The target is a nucleotidyltransferase domain-containing protein from Ignisphaera aggregans, and the binder is a 92-residue minibinder.

Target sequence: MGKAKSAVESQREALKKVLEFVEEVQIKLRERGFIVREAYIVGSRARGDYTNESDTDIALVVDGVEELNILERLSLIKDILKPKIDVRIYSTKEWYSETSAWIKELKKEAKLLPIEK

Starting binder: SLDDEDLRRIIEITVRLFRNRDGNPVILILVKDQPADSVEERLINYIIDGEEAEDLEEVLYIAQRIVQKIIRKLPDDDANVKLYIDDDLDDQ

The target's site spans a helix bearing Ile70, Leu71 and Leu74, a loop from Lys78 to Pro83, and a strand from Ile85 to Arg88, with Asp55 and Trp102 nearby. All structures and effects here come from computation, not experiment. Edited residues are always the binder's.

## Round 1

Helix residue Arg72 forms salt bridges with target Asp55 and Asp86. What does lysine in place of Arg72 do?

Result: Predicted binding is stronger, making this the current lead. Lys72 trades those bridges for packing against target Lys82 and a hydrogen bond to target Ile85's backbone. Its slimmer tip may fit better there.

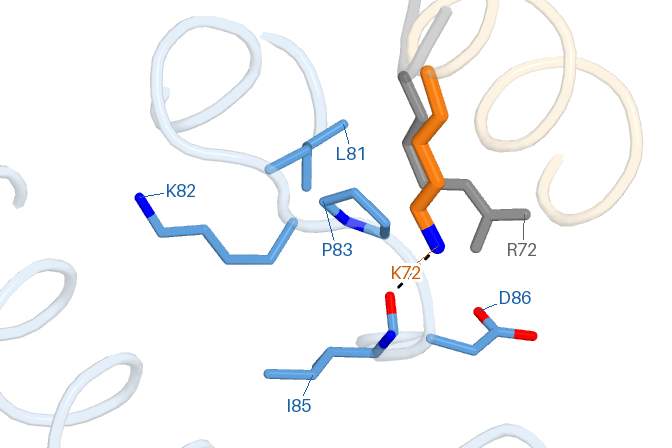
Lysine (orange) in place of Arg72 (gray), with target residues (blue) including Lys82, Ile85 and Asp86. In every panel, a dashed line is a polar contact in that particular model; the text follows the consensus of the predictions, so the two can differ.

## Round 2

Tyr61 touches target Arg88 and Trp102, Gln68 hydrogen-bonds to target Asp86 and Val87, and Ile71 meets target Leu81. What about leucine in place of Tyr61, glutamate in place of Gln68 and leucine in place of Ile71?

Result: Predicted binding is far weaker, with no reliable placement. Glutamate might repel target Asp86, but no edit is isolated.

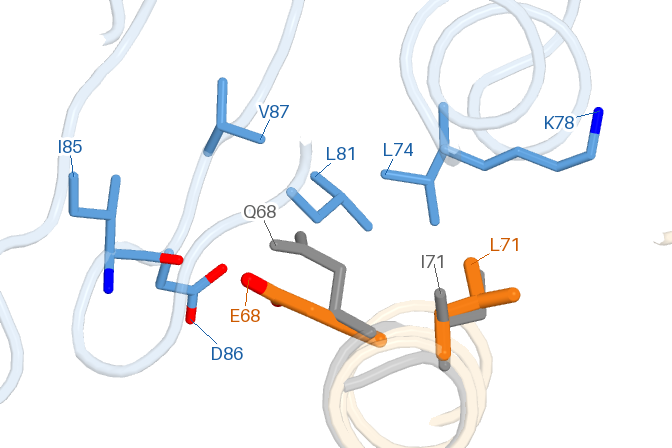
Glutamate in place of Gln68 and leucine in place of Ile71, near target Leu74, Leu81 and Asp86.

## Round 3

Glu57 contacts target Ser100 and Trp102. How do tryptophan in place of Glu57 and asparagine in place of Gln68, the partner of target Asp86 and Val87, fare?

Result: Modelled binding weakens sharply and the arrangement becomes uncertain. Asparagine may fall short of the strand, or tryptophan may crowd its neighbors.

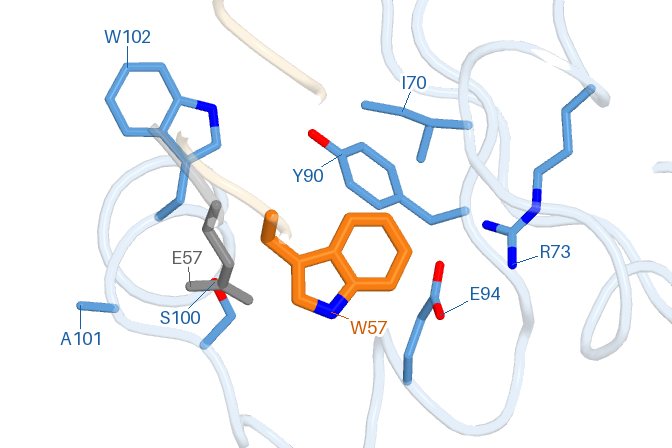
Tryptophan in place of Glu57, near target Ser100 and Trp102.

## Round 4

Leu60 grazes target Ile70. What follows from glutamine in place of Leu60?

Result: Predicted binding is weaker, and the binder cannot be placed with confidence. So light a contact does not explain the loss.

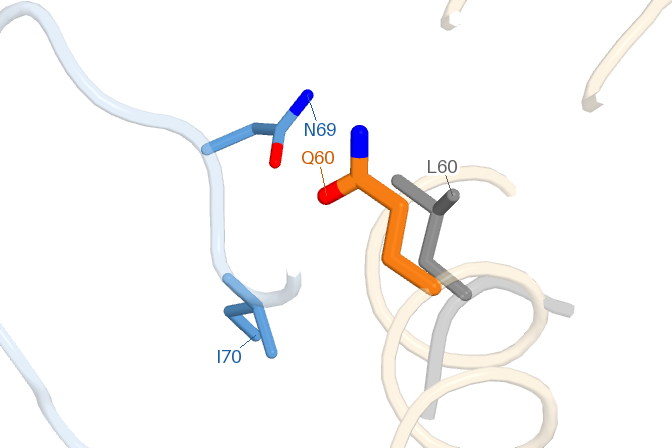
Glutamine in place of Leu60, beside target Asn69 and Ile70.

## Round 5

Loop residues Leu2 and Gln34 have no lasting target contact. Do glutamate in place of Leu2 and glutamate in place of Gln34 matter?

Result: Predicted binding is essentially unchanged, so the current lead stays. Neither glutamate engages the target, though binder Arg65 gains a salt bridge to target Asp57.

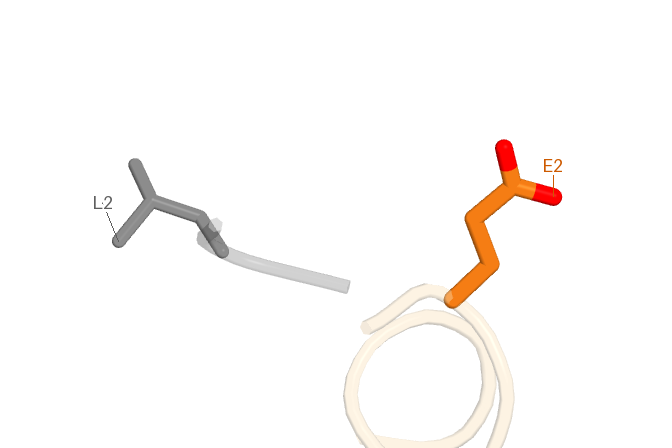
Glutamate in place of Leu2, with no target residue nearby.

## Round 6

Helix residue Pro75 makes no consistent target contact. What does valine in place of Pro75 bring?

Result: Stronger predicted binding, and the edit is kept. Val75 brushes target Lys78, and binder Leu17 regains a contact with target Leu71 lost in round 1. Restoring the backbone NH that proline lacks may steady the helix.

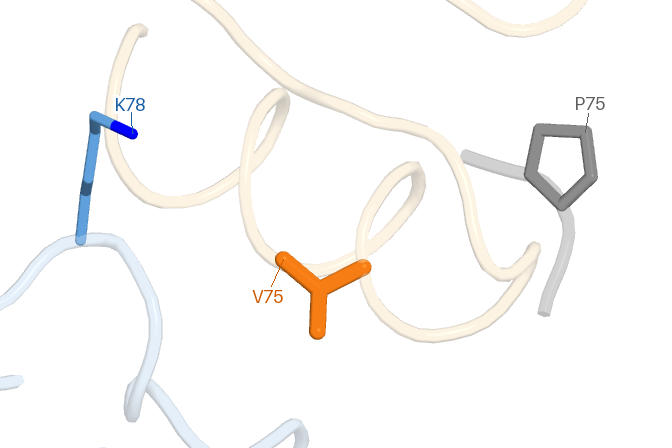
Valine in place of Pro75, beside target Lys78.

## Round 7

Gln68 rests against target Leu74, Leu81 and Asp86 and hydrogen-bonds to target Val87's backbone. How does leucine in place of Gln68 compare?

Result: Predicted binding is much weaker, leaving no dependable model of the complex. Leucine cannot make that hydrogen bond. With rounds 2 and 3, this suggests that glutamine's length and amide both matter.

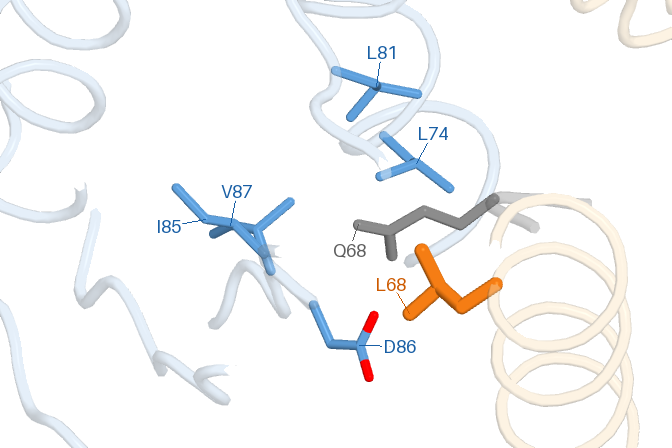
Leucine in place of Gln68, near target Leu74, Asp86 and Val87.

## Round 8

Gln64 lies against target Ile70 and Leu71, while strand residue Lys82 has no regular partner on the target. What about histidine in place of Gln64 with arginine in place of Lys82?

Result: Modelled binding holds about level, and neither edit is kept. His64 meets target Ile70, Leu74 and Arg88 and hydrogen-bonds to target Val87's backbone, so added contacts do not guarantee a gain.

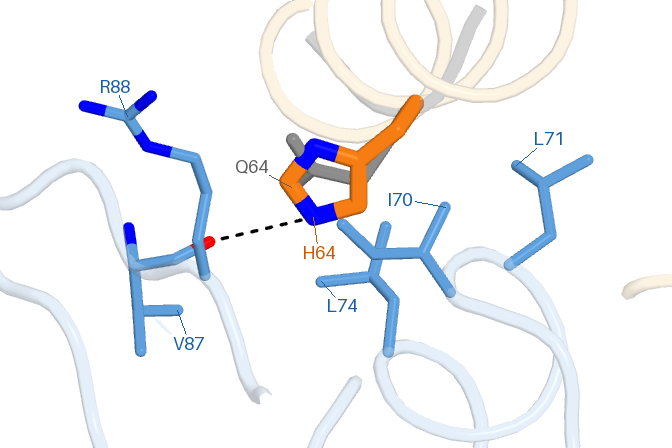
Histidine in place of Gln64, among target Ile70, Leu74, Val87 and Arg88.

## Round 9

Gln64 still touches target Ile70 and Leu71, and binder Ile71 touches target Lys78 and Leu81. What if histidine in place of Gln64 accompanies leucine in place of Ile71?

Result: Predicted binding strengthens, and both edits join the current lead. His64 repeats its round 8 contacts, while binder Leu71 also reaches target Leu74. Leucine's shape may fill this hydrophobic patch better, though it could depend on the histidine.

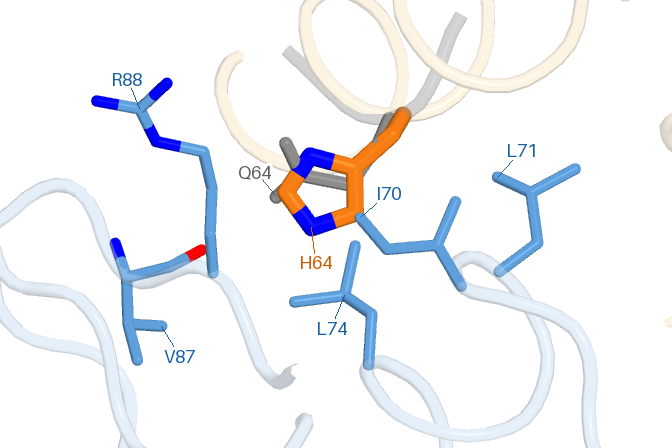
Histidine in place of Gln64, near target Ile70, Leu71, Leu74 and Val87.

## Round 10

Binder Lys82 still has no stable target contact. What does arginine in place of Lys82 do alone?

Result: There is no appreciable change in predicted binding, and the edit is dropped. Arginine keeps the charge and likewise finds no partner.

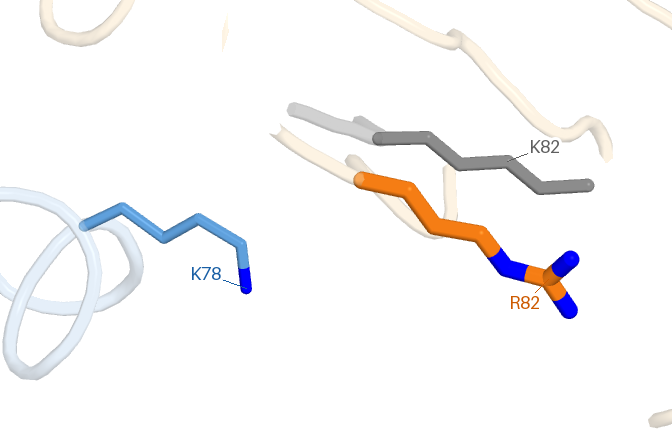
Arginine in place of Lys82, with target Lys78.

## Round 11

Strand residue Ile11, Gln34 and Lys82 all lack persistent target contacts. How do valine in place of Ile11, valine in place of Gln34 and arginine in place of Lys82 fare together?

Result: Predicted binding is stronger, and all three carry forward. None engages the target, although binder Val75 now packs against target Asp79. The effect may be indirect, and the contacts do not reveal its source.

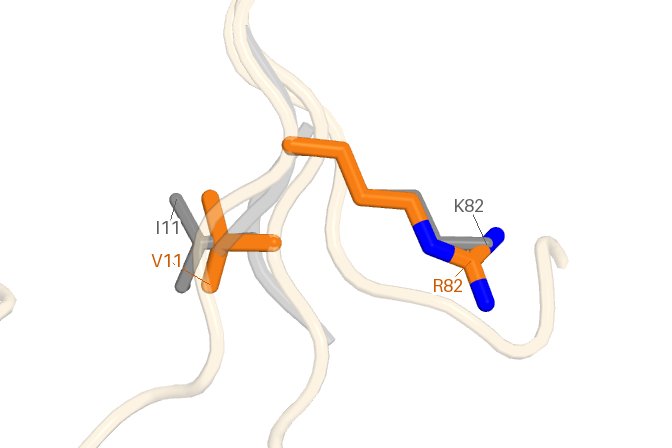
Arginine in place of Lys82 and valine in place of Ile11, with no target residue nearby.

## Round 12

Lys72 now forms a salt bridge with target Asp86 and hydrogen bonds to the backbone of target Pro83 and Ile85. Binder strand residue Ile85 covers target Leu71 and Glu72. What about leucine in place of Lys72 and lysine in place of Ile85?

Result: Far weaker binding is predicted, with no trustworthy placement. Leucine cannot make those polar bonds, and lysine brings charge to a largely hydrophobic contact. Either could be responsible.

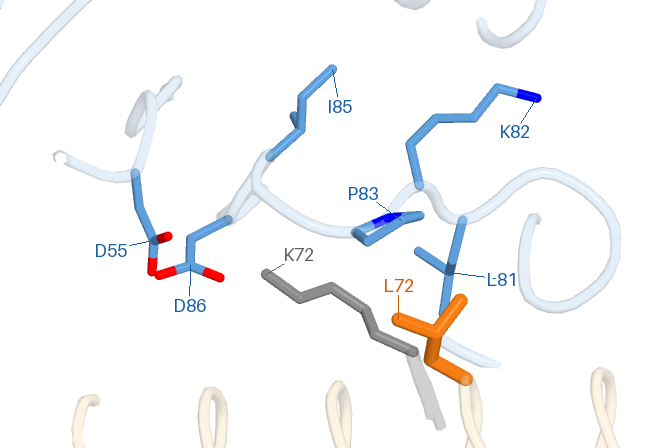
Leucine in place of Lys72, near target Asp55, Pro83, Ile85 and Asp86.

## Round 13

Binder Ala63, Val67 and Ile85 all touch target Leu71. What happens with tryptophan in place of Ala63, phenylalanine in place of Val67 and tyrosine in place of Ile85?

Result: Expected binding becomes much weaker, and the binder's position is unresolved. Three aromatic rings probably overfill the space around target Leu71.

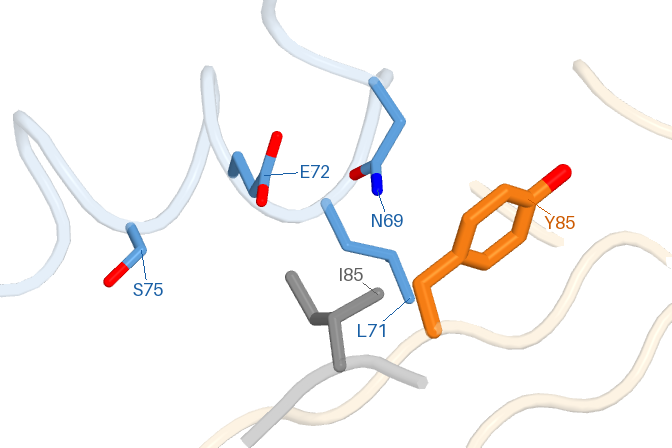
Tyrosine in place of Ile85, near target Leu71, Glu72 and Ser75.

## Round 14

Strand residue Leu83 sits against target Ser75 and Lys78. What does threonine in place of Leu83 change?

Result: Predicted binding is greatly weakened, and no convincing complex emerges. Smaller and more polar, threonine probably covers this surface poorly, including the hydrocarbon stem of target Lys78.

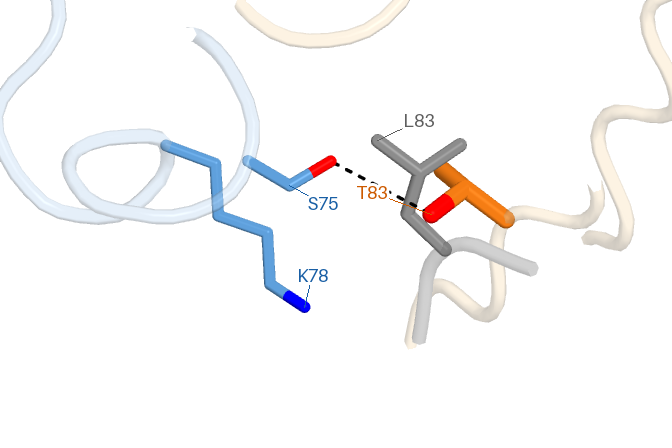
Threonine in place of Leu83, beside target Ser75 and Lys78.

## Round 15

Glu57 hydrogen-bonds to target Ser100 and touches target Trp102, while Leu83 meets target Ser75 and Lys78. What about lysine in place of Glu57 and isoleucine in place of Leu83?

Result: Predicted binding is weaker. Lys57 loses its contacts, while Ile83 keeps both partners. Hydrogen bonds from binder Val81 to target Lys78 and binder Asp87 to target Asn69 disappear. Branching near the backbone, shared with threonine, may disturb the strand, but Lys57 could also contribute.

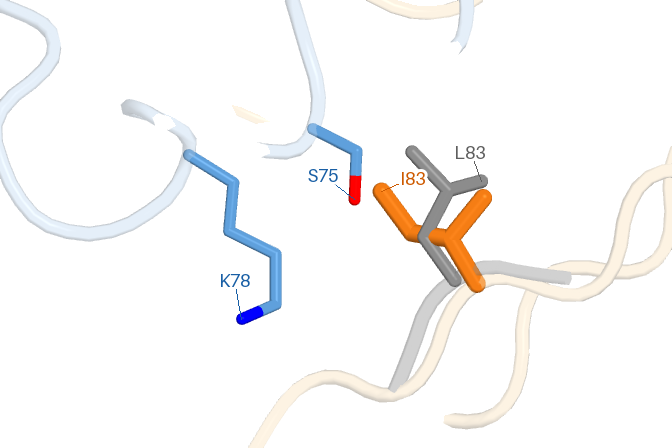
Isoleucine in place of Leu83, beside target Ser75 and Lys78.

## Round 16

Leu60 skims target Asn69, Ile70 and Leu71, Ala63 touches target Leu71, and Asp76 has no settled contact. What comes of valine in place of Leu60, valine in place of Ala63 and glutamate in place of Asp76?

Result: Modelled binding is far weaker, and the binder shifts. Val60 meets target Ile70, Val63 only grazes target Leu71, and Glu76 finds no partner. The same two hydrogen bonds vanish as in round 15. Extra bulk at 63 may displace the helix, though that edit is never tested alone.

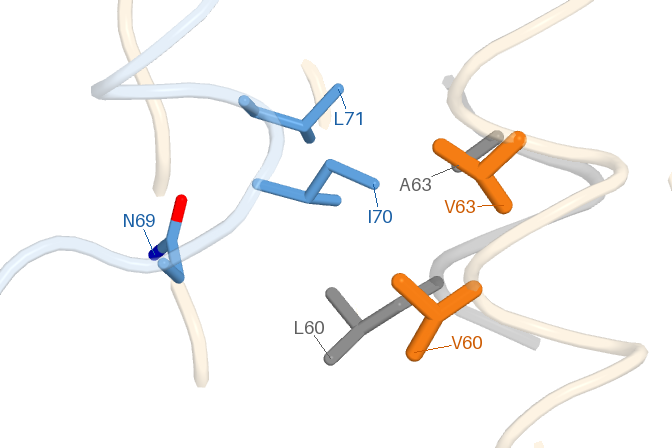
Valine in place of Leu60 and valine in place of Ala63, near target Asn69, Ile70 and Leu71.

## Round 17

Leu60 remains in light contact with target Asn69, Ile70 and Leu71. What does arginine in place of Leu60 do?

Result: Predicted binding is stronger, and the edit is kept. Arg60 only brushes target Asn69 and Ile70. Binder Lys72 gains a salt bridge to target Asp55, while binder Glu57 loses its contacts. A small resettling may help, but the contacts do not explain why arginine and glutamine differ here.

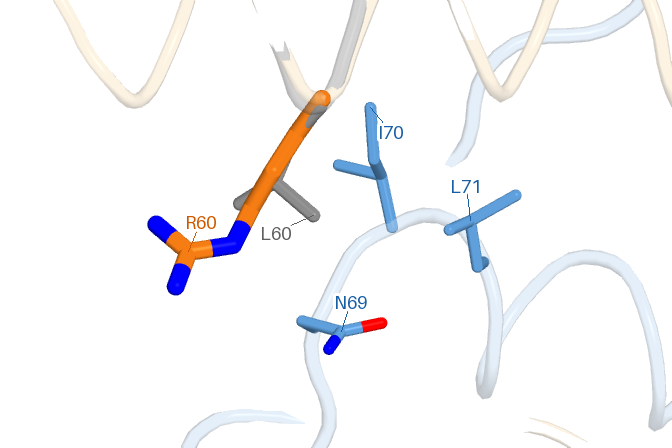
Arginine in place of Leu60, near target Asn69, Ile70 and Leu71.

## What this target wants

The best design carries Val11, Val34, Arg60, His64, Leu71, Lys72, Val75 and Arg82. Its predicted binding is far stronger than the starting binder's, with a confidently modelled interface.

Final binder: SLDDEDLRRIVEITVRLFRNRDGNPVILILVKDVPADSVEERLINYIIDGEEAEDLEEVRYIAHRIVQKILKKLVDDDANVRLYIDDDLDDQ

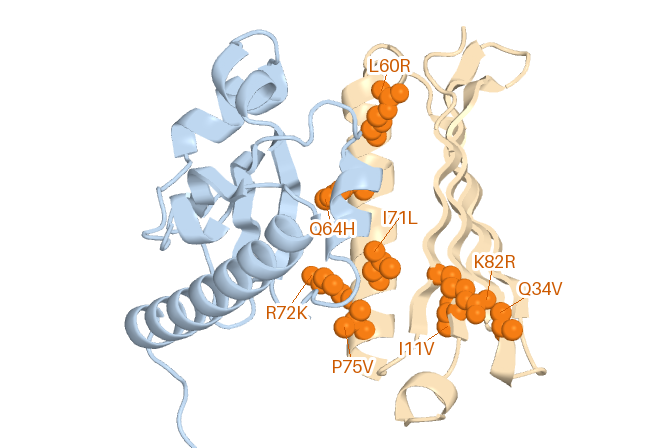
The final complex, with the target pale blue, the binder pale orange and changed side chains as orange spheres.

The predictions favor a hydrophobic center with polar anchors alongside. Binder Leu17, Ala63, Val67 and Ile85 surround target Leu71, where compact nonpolar side chains appear to fit. Binder Leu71 covers target Leu74 and Leu81, and binder Leu83 covers target Ser75 and Lys78.

Along the target's strand, the predictions favor glutamine at binder position 68 and, paired with leucine at 71, histidine at 64. Both hydrogen-bond to target Val87's backbone. Lysine at 72 reaches target Asp55, Asp86 and nearby backbone. At the edges, valine is preferred over proline at 75 and arginine over leucine at 60, while binder Glu58 and Tyr61 meet target Trp102.

The predictions most clearly disfavor leucine at binder position 68, threonine at 83 and, less severely, glutamine at 60. Combined edits also caution against crowding target Leu71 with aromatic rings or removing the charge at 72.